Q: The target is a bacterial glutathione-dependent formaldehyde-activating enzyme, with this sequence: MVDGSCLCGKVRYQVEINPDNVLNCHCKFCRKAHGADYATMAIVDSSTLILNDESSCLKEHQSGAGGYRAFCSECGTRLMNYSPDRTSFFCVTLSTVDTPLDLKPAAHINVESKAGWCAPYEGIPQFSAFPEGL

The starting design is a 63-residue minibinder: GRLEFLKRAKRVILLFLKTLTRLYNKYVRQGNEEFAEYYYRMIEDYERQLEEVIREIEEEEAN

Co-folded model of the target and the binder:
Amino acid sequence: MVDGSCLCGKVRYQVEINPDNVLNCHCKFCRKAHGADYATMAIVDSSTLILNDESSCLKEHQSGAGGYRAFCSECGTRLMNYSPDRTSFFCVTLSTVDTPLDLKPAAHINVESKAGWCAPYEGIPQFSAFPEGL
Amino acid sequence: GRLEFLKRAKRVILLFLKTLTRLYNKYVRQGNEEFAEYYYRMIEDYERQLEEVIREIEEEEAN
């Protein structure tokens, strides 16, 4: 179990992370949603998620393929991304994890959509495509 | 080295196939033929990649 939170601390969570399920996603949705060259995401079992949002700050945005991206409405932090049923695919933004982690992401995915200036770092596999916009 | 890289790629492909299969089954149940076909084609592509990675691992272990 790891602890994670948004920038302002109003949305907090606990979840189990398997290091083998951590991916660098270069898809256009991740790049735009996070304002970044790519997003490091952990695919998780949503049944292990414990959410604390007493101030009701966690909001959802439904993206192009019908998936949801959850963010803190107070500080904008993108915390989670999941399929509509919340079980077929669920991930958390690794950079919002507060628990110290000693892990190496397993792969770069969606590199066919990478930012033109981005050189994905070497040493892990790269895959052209994976479902985007979930 | 190369063997460790290949074994990591194999584990990632297996994760992809598990995730894609869940999505495929969901859209089949919903009658969404367009998304079901999309995920089916991705599954086929990753199954081919898995076979190739397994072959490469066997070659590296034989050396």

How does it sit on the target?

A: Binder helix 1 supplies most of the interface, lying mainly against target loops. Its F5, R8 and A9 gather around target P125, while V12, I13 and F16 meet target F127. From helix 2, binder Y39, M42 and Y46 rest along the target stretch from F127 to P131. All structures and binding effects here are computed estimates, untested by experiment.

Q: What does the binder mutation L20V do in helix 1?

A: Computed binding goes down, so leucine stays. L20 rests against target P131, and the mutant has no reliable predicted placement. The shorter valine may fail to reach the proline, and it also suits a helix less well.

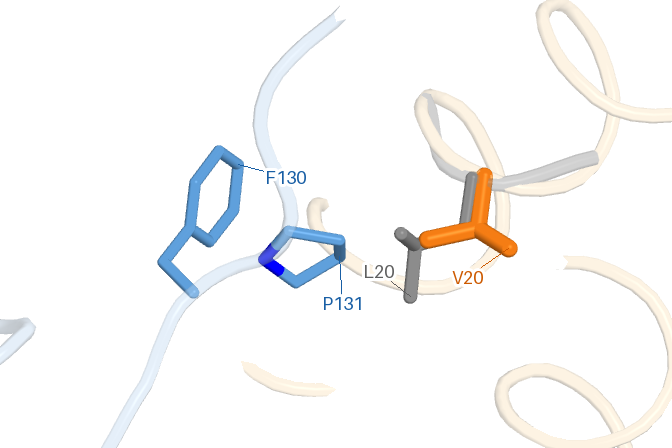
Binder L20V beside target F130 and P131, with the old side chain gray, the new one orange and target residues blue. In every panel, a dashed line is a polar contact in that particular model; the text counts only contacts that most of the models share.

Q: What about F5K, near the start of that helix?

A: It is strongly disfavored by the calculation. Binder F5 covers target G123, I124 and P125, and with lysine the binding arrangement becomes uncertain. This nonpolar stretch of loop probably suits a broad ring better than a flexible, charged chain.

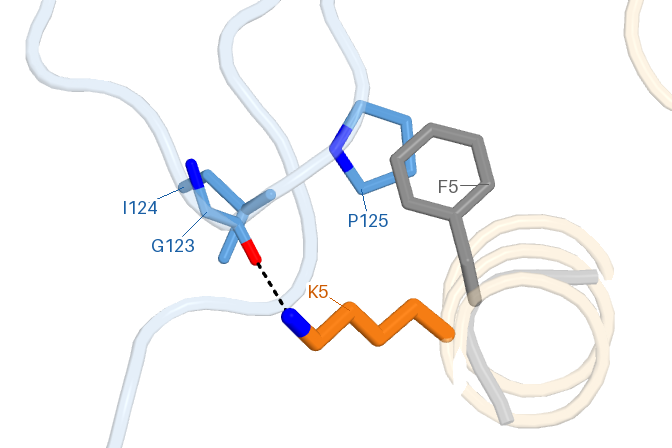
Binder F5K with target G123, I124 and P125.

Q: How does a mutant combining F16E, R22K and Y46L fare?

A: The predicted effect is negative, and no dependable complex emerges. Binder F16 normally sits among target L23, I109, F127 and F130, while R22 only grazes target T87 and S88. Binder Y46 leans on target F127 and hydrogen-bonds to the A129 backbone. Burying a charge or losing that bond could hurt, but the mutations cannot be judged separately.

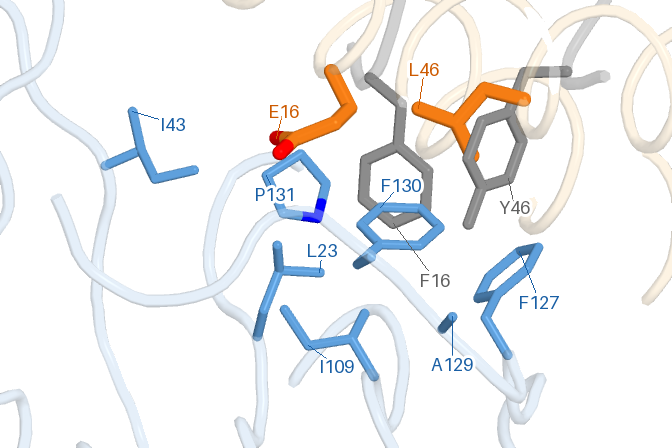
Binder F16E and Y46L with target L23, I109, F127, A129 and F130.

Q: And R8Y, F16V and L20M together, all in helix 1?

A: Computed binding falls sharply. The original residues touch different parts of the target: R8 meets A106, I124 and P125, F16 the hydrophobic patch around L23, and L20 meets P131. The mutant cannot be placed with confidence, and this result alone does not show which change is responsible.

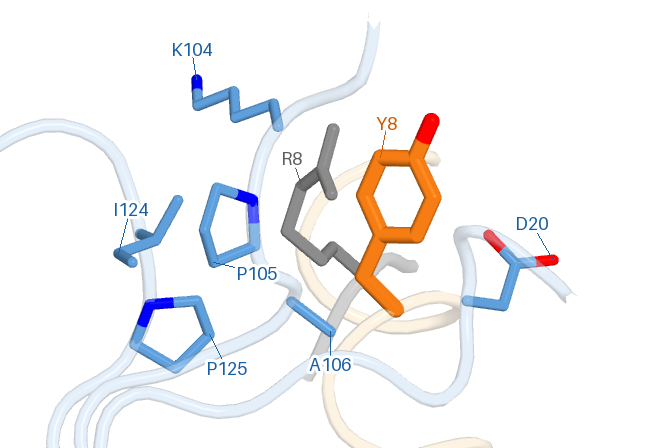
Binder R8Y, one of the combined mutations, near target K104, A106, I124 and P125.

Q: What happens with F16N alone?

A: It is predicted to be highly deleterious, leaving no well-defined binding mode. Asparagine puts a small polar amide where the binder's ring meets target L23, I109, F127 and F130. Those side chains offer no good hydrogen-bond partners, so shielding the amide from water is probably costly.

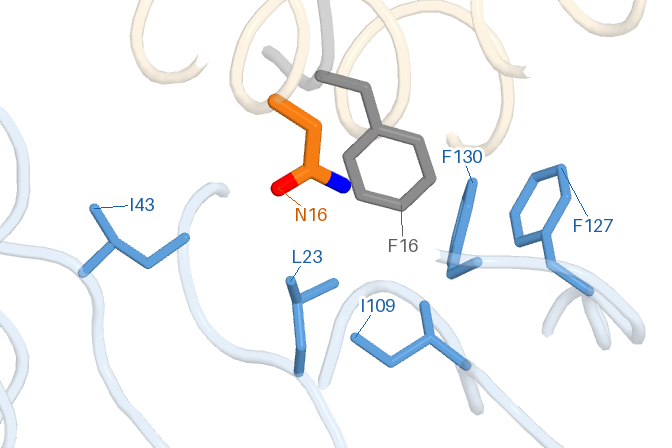
Binder F16N among target L23, I43, I109, F127 and F130.

Q: What does Y46M do in helix 2?

A: The predicted effect is neutral, and tyrosine is retained. Methionine gives up the contact with target F127 and the hydrogen bond to A129, settling against F130. Elsewhere, binder V12 gains target L23 and F130, while other contacts, including binder Y39 with target P131, disappear. The gains and losses may roughly cancel.

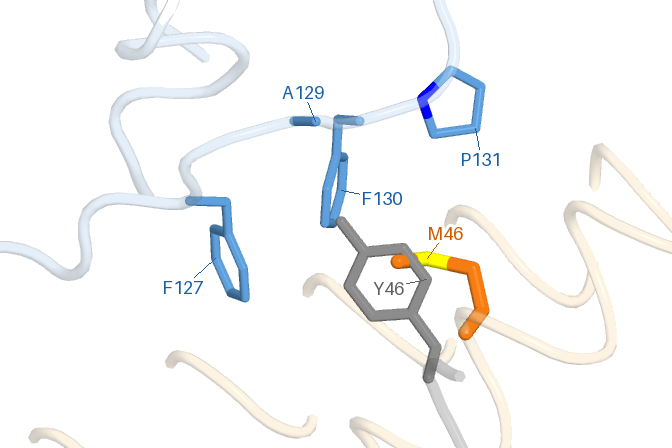
Binder Y46M with target F127, A129, F130 and P131.

Q: And L23I, farther along helix 1?

A: Computed binding is essentially unchanged, so the starting design remains the best so far. Binder L23 touches target S88, whereas isoleucine touches target L134. The two side chains have the same size and similar chemistry, and either contact seems acceptable.

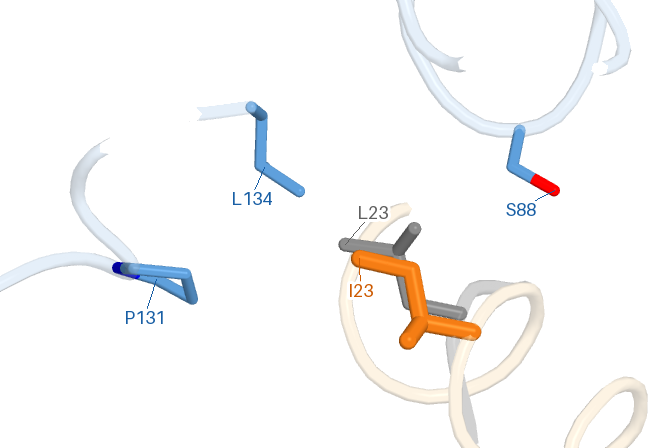
Binder L23I near target S88, P131 and L134.

Q: What comes of Q49F in helix 2?

A: The calculation disfavors it. Binder Q49 makes only glancing contact with target F127. A phenylalanine might in principle pair with that ring, but the mutant has no trustworthy bound structure, and the contacts do not explain the loss.

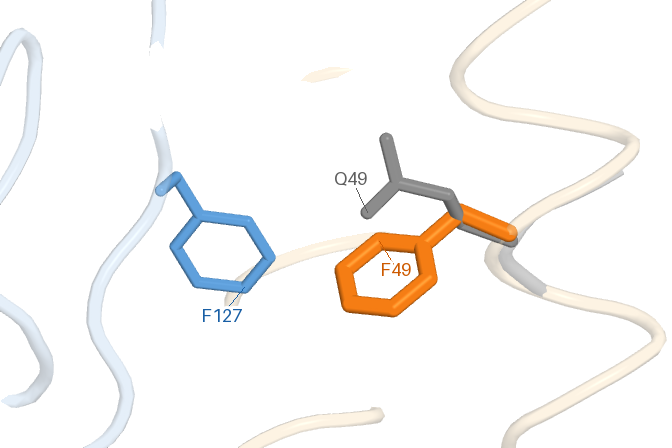
Binder Q49F, laid onto the earlier design's pose, beside target F127.

Q: How about F16W?

A: Its predicted effect is negative, and the binder's position becomes uncertain. Tryptophan keeps the aromatic character of F16 but is bulkier. The space bounded by target L23, I109, F127 and F130 may be too tight for it.

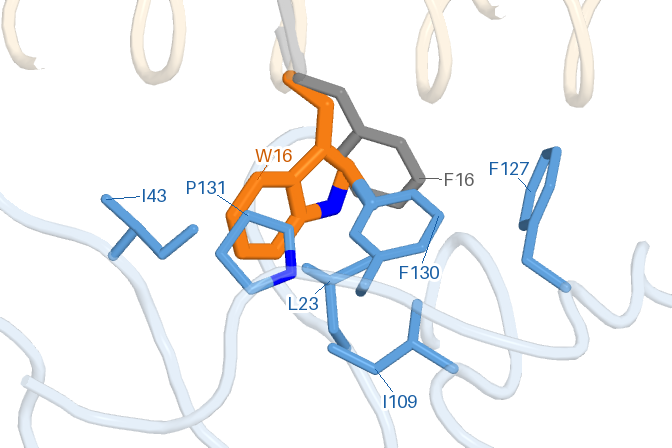
Binder F16W among target L23, I109, F127 and F130.

Q: What does R8Y do on its own?

A: Computed binding drops steeply, with no convincing placement for the mutant. Binder R8 lies along target A106, I124 and P125, close to the like charge of K104. Tyrosine removes that possible repulsion, but its rigid ring may fit poorly where a flexible chain can adapt. This mutation could be enough to explain the earlier loss alongside F16V and L20M, though it does not clear those two.

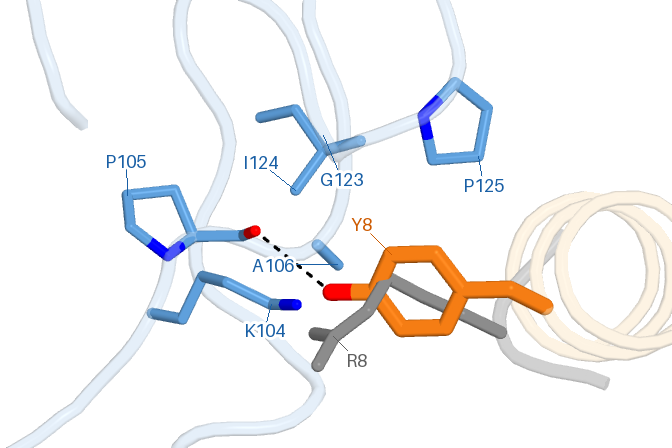
Binder R8Y with target K104, A106, I124 and P125.

Q: What about M42H in helix 2?

A: It is favored by the calculation and becomes the best design so far. Methionine touches target F130 and P131, while histidine keeps only P131. Nearby, binder Y38 gains target P131 and binder Y39 gains target L134, and binder R8 moves away from target K104 and I124. The benefit may come from how the neighbors settle around the compact ring.

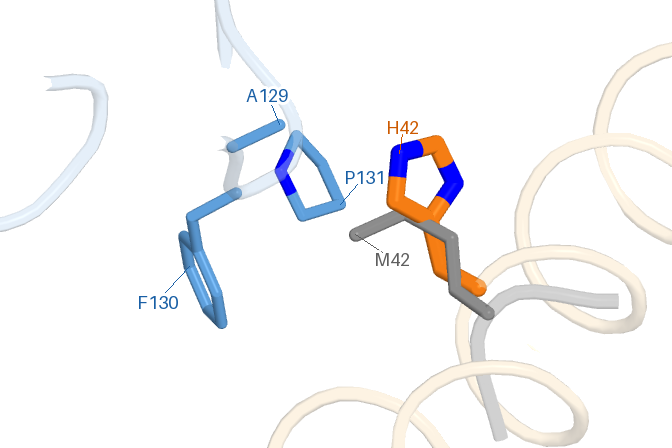
Binder M42H beside target A129, F130 and P131.

Q: With H42 in place, what does T19I do?

A: Computed binding goes up, and the mutation is carried forward. In this background, T19 on binder helix 1 touches target F89. Isoleucine keeps that contact and adds target I43 and F130. Exchanging a hydroxyl for a larger hydrocarbon group probably makes a better match to this nonpolar cluster.

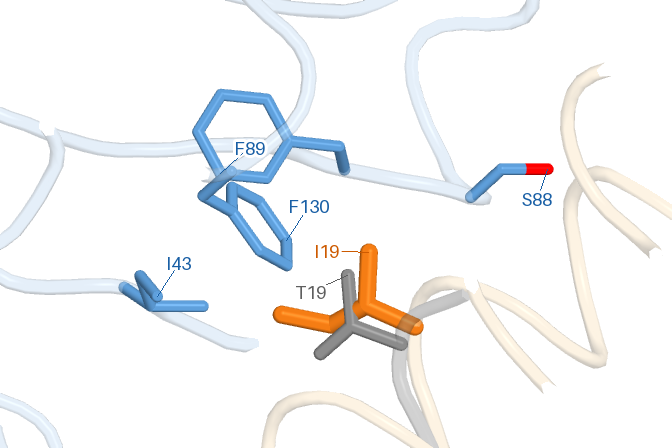
Binder T19I with target I43, S88, F89 and F130.

Q: And F16L on top of those?

A: It is predicted to be beneficial, so L16 joins H42 and I19. Leucine retains target F130 but lets go of L23, I109 and F127. Meanwhile helix 2 gains contacts: binder F35 with target A65, H42 with target F130, and Y46 with target A129. A somewhat smaller side chain that is still hydrophobic may let the binder seat better. That would fit the losses with bulky tryptophan and polar asparagine, although those mutants have a different background.

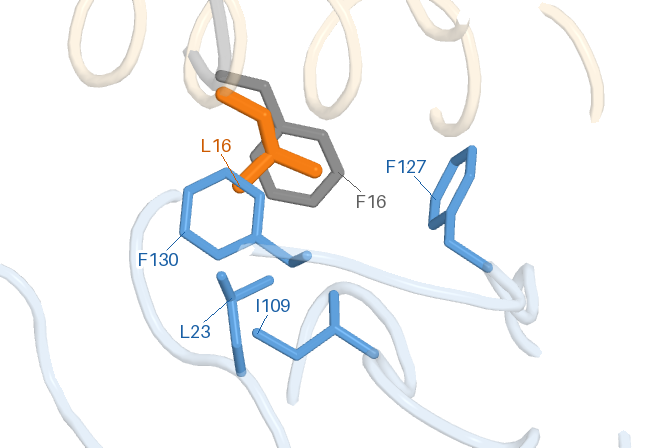
Binder F16L among target L23, I109, F127 and F130.

Q: What is the effect of Y38L in helix 2?

A: It is predicted to be neutral and is not adopted. Binder Y38 rests on target P131 and hydrogen-bonds to the E132 backbone, whereas leucine makes no lasting contact. Binder H42 picks up target A129, which may compensate, or the tyrosine's contacts may simply contribute little.

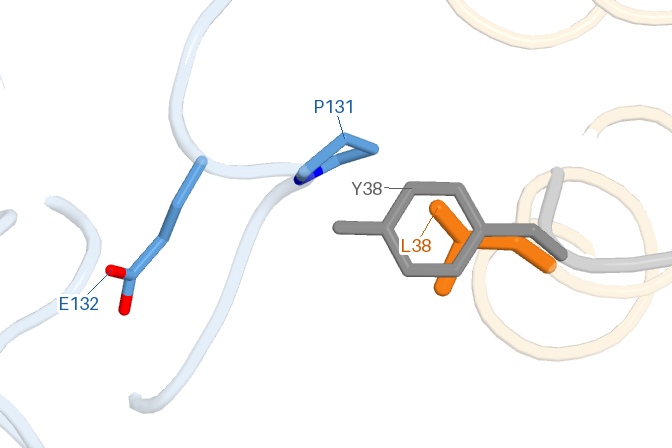
Binder Y38L near target P131 and E132.

Q: How does I13E fare in helix 1?

A: Computed binding goes down, and isoleucine stays. Both side chains touch target F127, so the difference probably lies in their chemistry. A carboxylate beside a phenyl ring loses some access to water without gaining a charged partner.

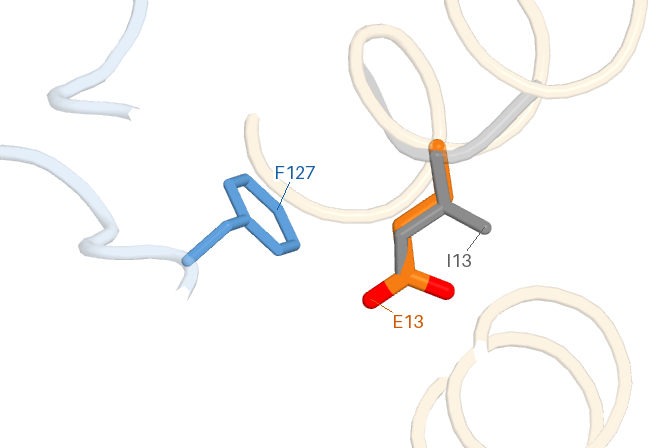
Binder I13E against target F127.

Q: And R11K, on the same helix?

A: The calculation shows no real preference, so R11 remains. Arginine has no persistent target contact, while lysine forms a salt bridge with target D20. Exposed charge pairs often add little because water competes for both partners, which may be the case here.

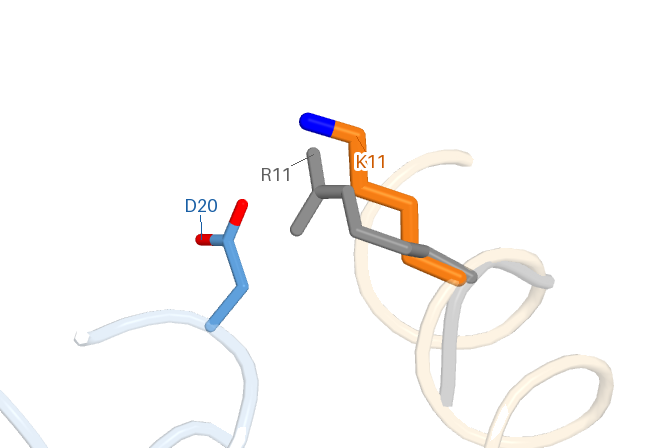
Binder R11K beside target D20.

Q: What does Y38V do?

A: Computed binding holds about level, and the best design so far keeps Y38. Like leucine, valine loses target P131 and E132 while binder H42 gains target A129. Binder K26 also stops nestling against target D85. Together, the two mutants suggest that the ring and hydrogen bond at position 38 are dispensable.

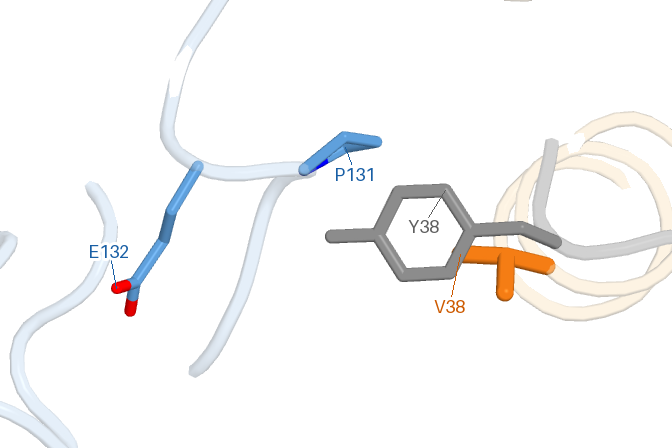
Binder Y38V near target P131 and E132.

Q: What about R8Q and K26F in helix 1, combined with Y39F in helix 2?

A: The predicted effect is positive, and all three are kept. Binder Q8 stays against target P125 and hydrogen-bonds to the backbone of A106, a residue that arginine only leans on. Binder F26 trades lysine's salt bridge with target D85 for ring contact with P84 and D85. Binder F39 keeps target P131 and L134 and adds A65. Each change is plausible, including removal of a positive charge near target K104, but none can be credited individually.

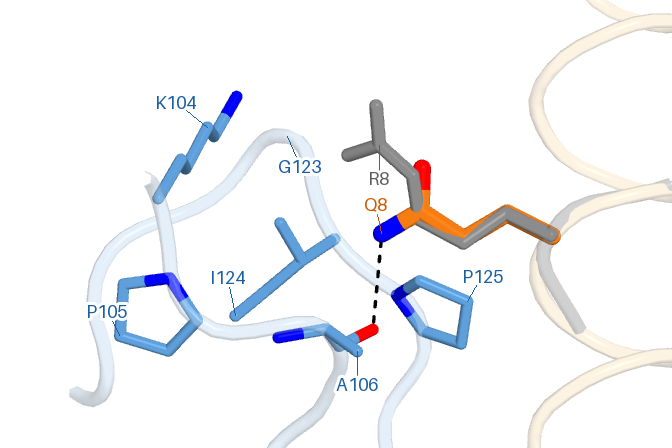
Binder R8Q, one of the combined mutations, with target K104, A106 and P125.

Q: Which design is best overall?

A: The one carrying R8Q, F16L, T19I, K26F, Y39F and M42H. Its computed binding is far better than that of the starting design, and its interface is predicted with confidence.

Its sequence is: GRLEFLKQAKRVILLLLKILTRLYNFYVRQGNEEFAEYFYRHIEDYERQLEEVIREIEEEEAN

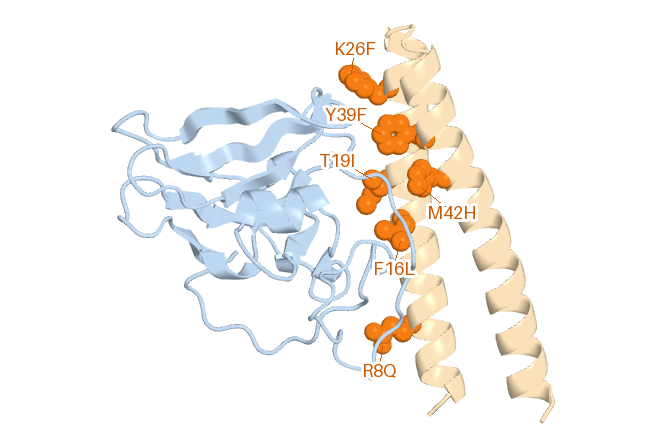
The whole final complex, with the target pale blue, the binder pale orange and side chains that differ from the start as orange spheres.

Q: What does this target want from a binder?

A: The predictions favor a largely nonpolar face along the target loop from G123 to L134. On binder helix 1, that means F5 against target G123 to P125, V12 and I13 against F127, and L20 against F130 and P131. They prefer a medium-sized hydrophobe, leucine, at binder position 16, and isoleucine at 19 to reach target I43, F89 and F130. On helix 2, they favor histidine at 42 beside target F130 and P131. Binder Q8, F26 and F39 are favored as a set, pairing a backbone hydrogen bond with aromatic contacts.

Binder positions 11, 23, 38 and 46 tolerate the replacements tried singly, and an added salt bridge does not necessarily raise computed binding. The predictions argue against lysine at 5, glutamate at 13, polar or oversized side chains at 16, valine at 20, and the aromatic rings tried at 8 and 49.